Interviewer: The target is a thioesterase domain-containing protein from Streptococcus: MSDNHLHEIRVFENFDMVSFEKGHVIVTTEVVDKSLNYYGFAHGGYIFTLCDQISGLVSISTGFDAVTLQSSINYLKSGKLGDTLLIDGRCVHDGRTTKVVDVTVTNQLKQEVAKATFTMFVTGKRKDD

The starting nanobody, numbered sequentially along its chain, is: QVQLVESGGGLVQAGGSLRLSCAASGYTGSILLMGWFRQAPGKEREGVAAMNIGSGSILYADSVKGRFTISRDKGKNTVYLQMDSLKPEDTATYYCAAKTNVNRDADYDQWGQGTQVTVSS

Folding the sequences together gives this model.
Amino acid sequence: MSDNHLHEIRVFENFDMVSFEKGHVIVTTEVVDKSLNYYGFAHGGYIFTLCDQISGLVSISTGFDAVTLQSSINYLKSGKLGDTLLIDGRCVHDGRTTKVVDVTVTNQLKQEVAKATFTMFVTGKRKDD
Amino acid sequence: QVQLVESGGGLVQAGGSLRLSCAASGYTGSILLMGWFRQAPGKEREGVAAMNIGSGSILYADSVKGRFTISRDKGKNTVYLQMDSLKPEDTATYYCAAKTNVNRDADYDQWGQGTQVTVSS
Repeated sequence: MSDNHLHEIRVFENFDMVSFEKGHVIVTTEVVDKSLNYYGFAHGGYIFTLCDQISGLVSISTGFDAVTLQSSINYLKSGKLGDTLLIDGRCVHDGRTTKVVDVTVTNQLKQEVAKATFTMFVTGKRKDD
Repeated sequence: QVQLVESGGGLVQAGGSLRLSCAASGYTGSILLMGWFRQAPGKEREGVAAMNIGSGSILYADSVKGRFTISRDKGKNTVYLQMDSLKPEDTATYYCAAKTNVNRDADYDQWGQGTQVTVSS
């Protein structure tokens, strides 16, 4: 390791659920110290994990368990300590075997922080609770 | 519903100061974020400053950092924008906005009618 340190990255230690509808999930979270990279910005893996977890929730909202098959992400603006991030996940393809989820991350000024696409592989139908 | 009323706009010379106020009324417990946005003629509306109401965390646009300060009155649902070292480029209509948990969209969903700030050279 070039920096001689590994450190824990935490995700969703705080959050507010804004919306949980079929095919559309929106949550907010605040960037905390444990989510920063070595340079003091929100870690790229933290941002990715926010998107990946939301893509899973979007799949659940359609009635199915799914795992990530493939994804792409673009990092458009740095997140900073204390930023409120809004993570908006939308199912854009609701197939029997796969679901495709678009995720947009914005800050409290509505600037785009990241955009991602996830292909989810359906592993089963959720049982009624 | 939340209702937002701005005040404090006006004409000021470059280098001067203004303080904008935004009073929120109605179902204010639903507010997650409050912020100030501005729009100059012929330009897109842009975010200026925003606050997470629960945590108090603040973000400023780079163009105003160090010159503008957002704050709130704990006893009232009032948010302020102190604008110091004003430049002609700050001339715009300033809008107070709130993101509430009532609207199921990611966008700011409550907006004031705007107050004009004009900075003369």

Designer: Every structure and change in binding described here is predicted by computation, not measured.

Interviewer: In the first trial, is the nanobody with S55T and Y108K a weaker or stronger partner for the target?

Designer: Weaker, the prediction says, so the starting design remains the reference, our best so far. In CDR2, Thr55 keeps serine's hydrogen bond to target Glu30. In CDR3, Tyr108 hydrogen-bonds to the backbone of target Gln108 and rests against target Lys110, whereas lysine finds no lasting contact. Binder Arg104 also loses its salt bridge to target Glu21. The missing tyrosine is the likelier cause, though neither replacement is tested alone.

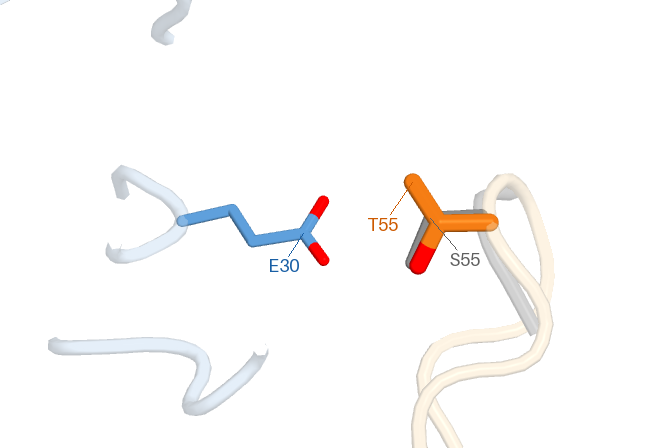
S55T beside target Glu30, with the old side chain gray, the new one orange and the target's residues blue. In every panel, a dashed line is a polar contact in that particular model; the text counts only contacts that most of the models share.

Interviewer: How would I58M with L59D change the binder's engagement with the target?

Designer: It greatly weakens predicted engagement, leaving no reliable bound arrangement. In CDR2, Ile58 only grazes target Gln108, but Leu59 nestles against target Asn107, Gln108 and Leu109. A short, charged aspartate plausibly suits that patch poorly, although the methionine may share the blame.

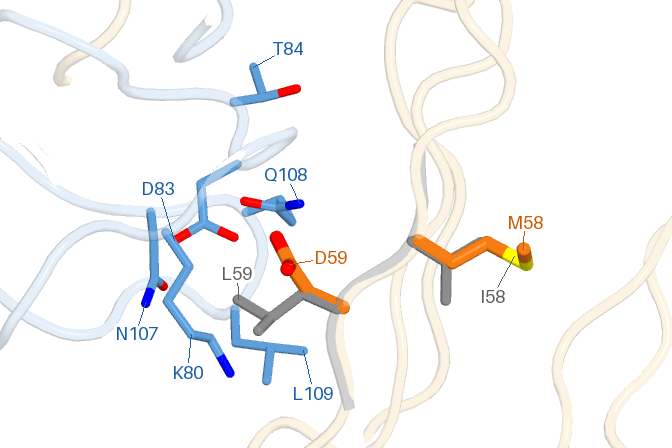
L59D and I58M laid onto the reference pose, near target Asn107, Gln108 and Leu109.

Interviewer: Is I58L with R104H something I'd regret ordering, binding-wise?

Designer: Probably; predicted binding gets far worse, and no convincing complex emerges. Histidine is shorter than arginine and mostly neutral, so it would struggle to keep the salt bridge from CDR3 to target Glu21. Its effect can't be separated from that of I58L, however.

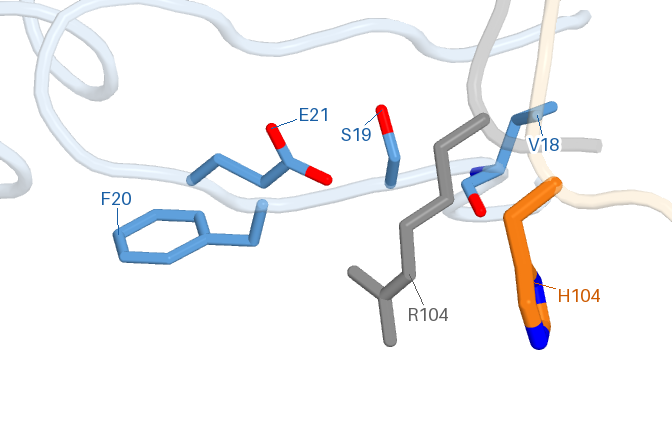
R104H near target Val18, Ser19, Phe20 and Glu21.

Interviewer: Does L59H make a weaker or stronger partner?

Designer: Weaker, it appears from the model. His59 still touches target Gln108 and Leu109 and adds a hydrogen bond to target Asp83. But it gives up target Asn107, and binder Ser57 loses its bond to the backbone of target Gly82. The new polar contact apparently doesn't make up for leucine's nonpolar fit.

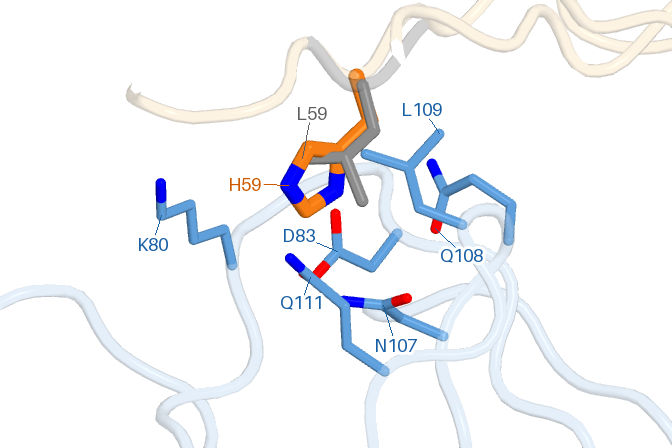
L59H among target Asp83, Asn107, Gln108 and Leu109.

Interviewer: How would L33S with A106Y change engagement?

Designer: It sharply weakens modelled engagement, with no dependable placement on the target. Leu33 in CDR1 lies against target Thr84 and Gln108. Ala106 in CDR3 touches target Ile26, and its backbone hydrogen-bonds to target Lys110. Serine may leave a gap, tyrosine may crowd its neighbors, or both.

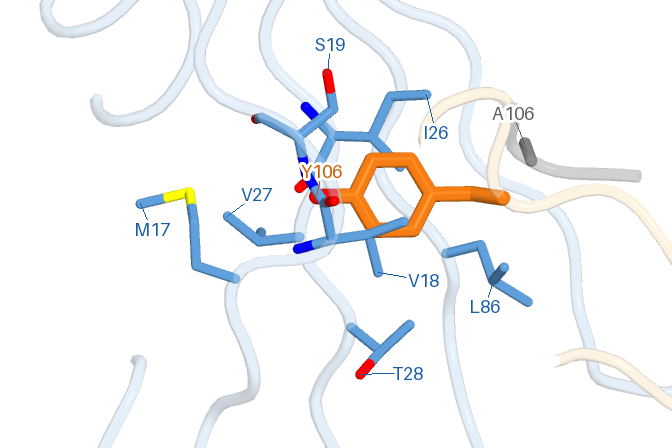
A106Y laid onto the reference pose, near target Val18, Ile26, Thr28 and Leu86.

Interviewer: Would I regret ordering S57G?

Designer: No, it improves predicted binding, and this variant becomes the reference. Ser57 in CDR2 hydrogen-bonds to target Glu30 and the backbone of target Gly82, while glycine merely brushes them, so the contacts don't explain the gain. Perhaps glycine lets the loop adopt a more comfortable shape.

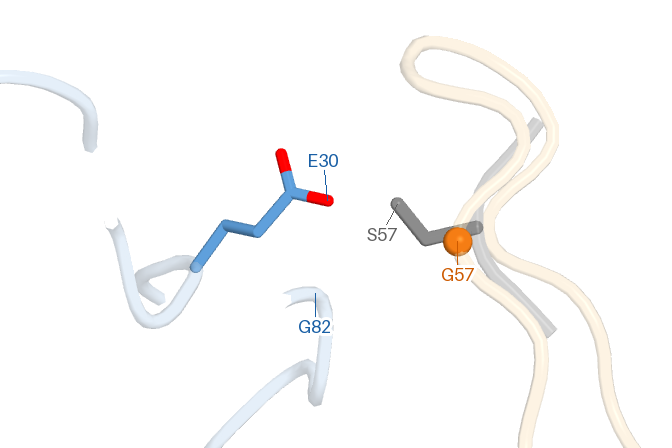
S57G beside target Glu30 and Gly82.

Interviewer: Is the A106L variant a weaker or stronger partner?

Designer: Much weaker, by the prediction. Leucine reaches target Leu86 and Asp88, but alanine's contact with target Ile26 and its backbone bond to target Lys110 disappear. In this reference, the larger side chain seems to pull CDR3 out of a useful position.

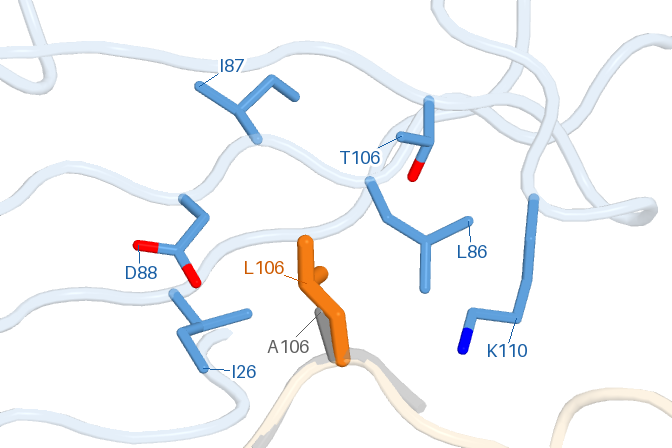
A106L among target Ile26, Leu86, Asp88 and Lys110.

Interviewer: What would R104K do to engagement?

Designer: It leaves computed engagement about the same, so arginine stays. In the current reference, Arg104 only skims target Glu21 and its surroundings. Lysine keeps the positive charge and makes the same faint contacts.

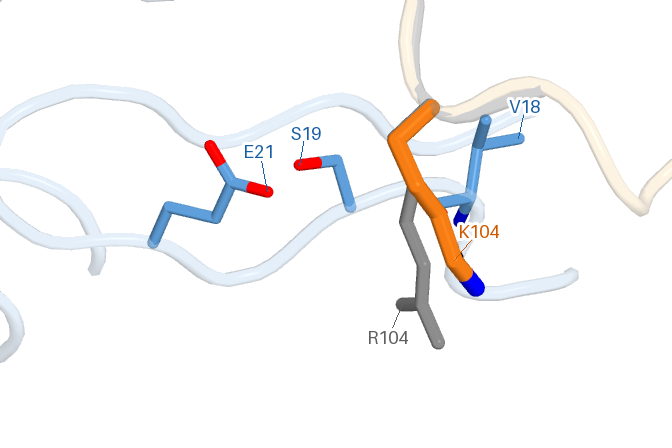
R104K near target Val18, Ser19 and Glu21.

Interviewer: Is G57L an order I'd regret?

Designer: Probably; expected binding falls steeply, and the nanobody has no clear seat on the target. Gly57 sits close to target Glu30 and Gly82, where a branched, nonpolar leucine may be hard to fit and offers no side-chain hydrogen bond.

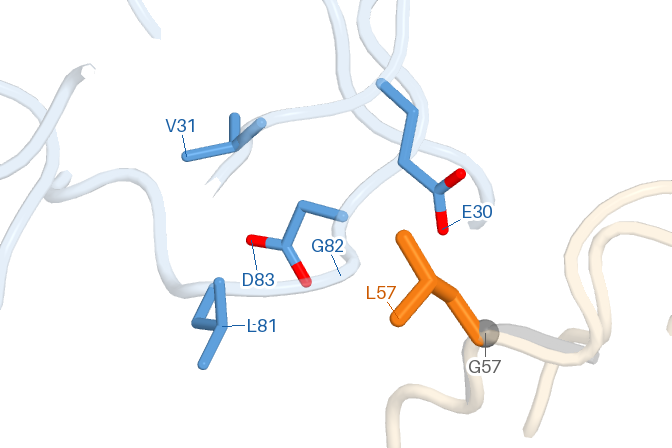
G57L laid onto the reference pose, near target Glu30, Gly82 and Asp83.

Interviewer: Do L32F and Y108M together make a weaker or stronger partner?

Designer: Far weaker in the prediction, with no trustworthy complex. Leu32 in CDR1 hardly reaches target Val18. Methionine lacks the ring and hydroxyl of binder Tyr108, so it may forfeit the contacts with target Gln108 and Lys110. That would fit the earlier loss with Y108K, but the bulkier phenylalanine could also contribute.

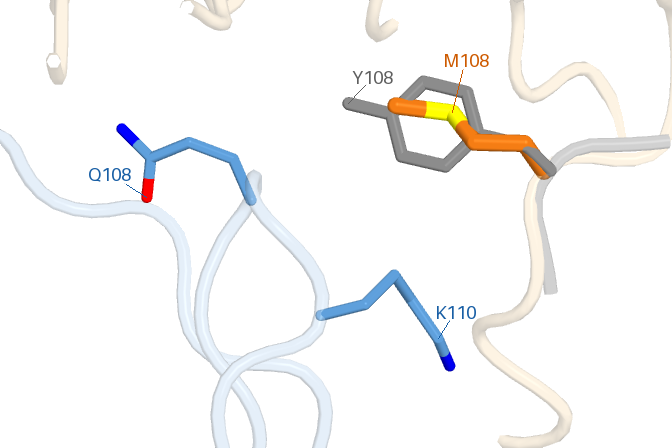
Y108M laid onto the reference pose, beside target Gln108 and Lys110.

Interviewer: How would K99Y change engagement?

Designer: It strengthens predicted engagement and is carried forward. Lys99 in CDR3 only grazes target Val18, whereas tyrosine settles against both Val18 and Leu86. Its ring probably covers these nonpolar side chains on the target's strands better than a flexible, charged lysine. Binder Ala106 now touches target Asp88, and binder Asp105 comes near that like charge.

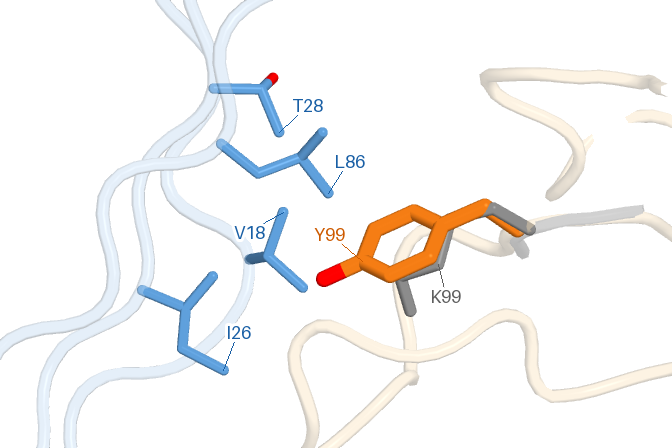
K99Y among target Val18, Ile26, Thr28 and Leu86.

Interviewer: Would I regret ordering G57N with A106L?

Designer: No, predicted binding improves, and both replacements enter the reference. Asn57 hydrogen-bonds to target Glu30 and rests on target Gly82. Leu106 spans target Leu86, Asp88 and Thr104, where alanine reaches only Asp88. Binder Leu33 also gains target Leu86.

A106L alone fares badly in the earlier trial, but with Tyr99 present, alanine already lacks its contacts with target Ile26 and Lys110, so leucine may have less to disrupt. Asn57 could equally be responsible for the gain.

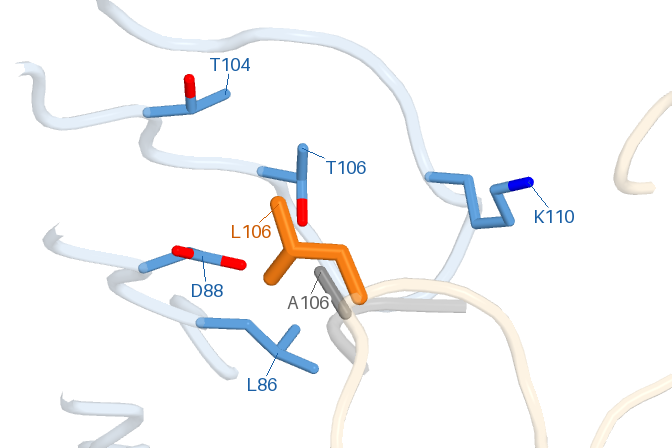
A106L among target Leu86, Asp88, Thr104 and Thr106.

Interviewer: Is the D107W variant a weaker or stronger partner?

Designer: Weaker, as modelled. Tryptophan in CDR3 spreads across target Thr84, Leu86, Gln108 and Lys110, and hydrogen-bonds to target Thr106 and the backbone of target Asn107. But aspartate's salt bridge to target Lys110 is gone, binder Leu33 loses target Leu86 and Gln108, and binder Leu32 loses target Asp16. The large ring seems to displace contacts worth more than those it adds.

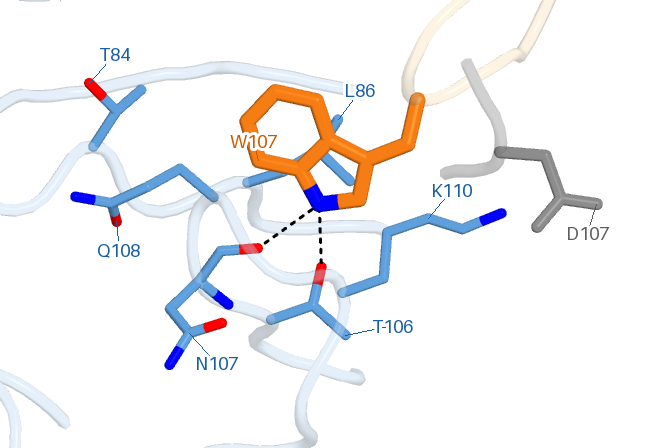
D107W among target Thr84, Leu86, Thr106, Asn107, Gln108 and Lys110.

Interviewer: How would L33Y with N101G affect engagement?

Designer: It greatly weakens computed engagement. Tyr33 hydrogen-bonds to target Thr28 and keeps target Thr84 and Leu86, but loses target Gln108. Binder Leu32, Phe37 and Asn52 also lose their packing against target Asp16, Lys110 and Glu30, respectively. Position 101 in CDR3 scarcely meets the target either way. I suspect tyrosine's bulk shifts the interface, though glycine could also loosen CDR3.

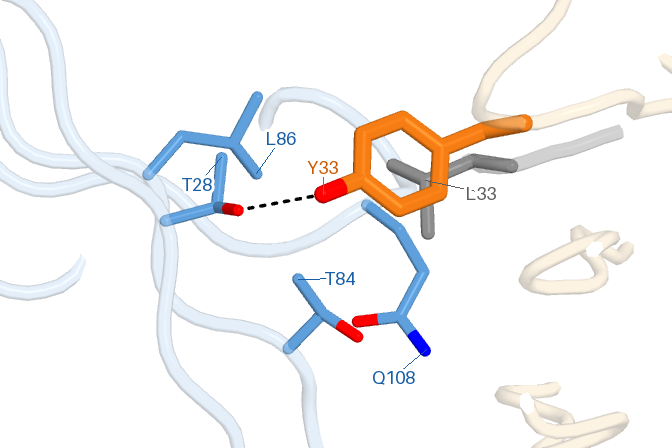
L33Y among target Thr28, Thr84, Leu86 and Gln108.

Interviewer: Is N101R with V102S something I'd regret ordering?

Designer: Not really; predicted binding is about unchanged, and the reference stays. Both original CDR3 residues only brush target Val18. Arg101 forms a salt bridge with target Asp16, while Ser102 makes no lasting contact. Binder Phe37 and Tyr108 stop resting against target Lys110, so gains and losses may cancel.

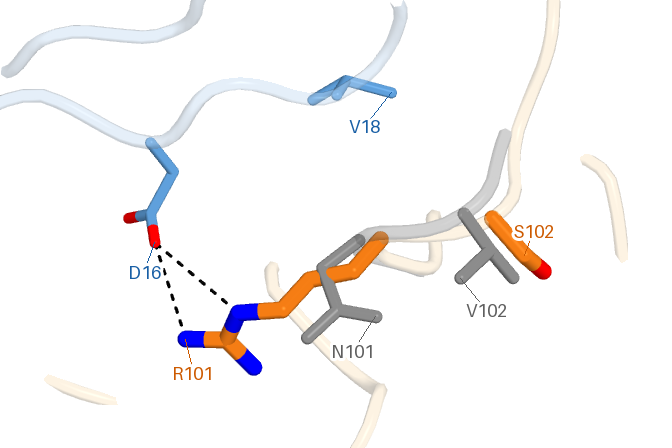
N101R and V102S near target Asp16 and Val18.

Interviewer: Which design comes out best overall?

Designer: The one carrying S57N, K99Y and A106L, which has a confidently modelled interface and is predicted to bind far better than the start: QVQLVESGGGLVQAGGSLRLSCAASGYTGSILLMGWFRQAPGKEREGVAAMNIGSGNILYADSVKGRFTISRDKGKNTVYLQMDSLKPEDTATYYCAAYTNVNRDLDYDQWGQGTQVTVSS

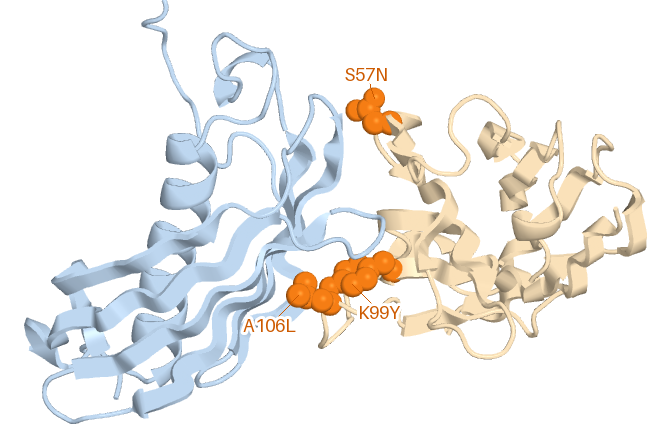
The final complex, with the target pale blue, the binder pale orange and the side chains that differ from the start as orange spheres.

Interviewer: What does this target want from a binder?

Designer: The predictions favor nonpolar cover over target Val18 and Leu86, supplied by an aromatic Tyr99 with Leu33 and Leu106 alongside. Leu106 is favored only in the company of Tyr99 and Asn57. Around target Asn107 to Lys110, they favor keeping the binder's nonpolar Leu59, aromatic Tyr108 and acidic Asp107. Near target Glu30, they favor small polar side chains such as binder Ser55 and Asn57, with glycine also acceptable at 57. Binder position 104 takes arginine or lysine, and 101 and 102 appear tolerant.

They disfavor histidine at 59, leucine at 57 and tryptophan at 107. Paired replacements also argue, less directly, against aspartate at 59, serine or tyrosine at 33, and removing Tyr108. A new contact seems worth little when it costs the binder its hold on target Gln108 or Lys110.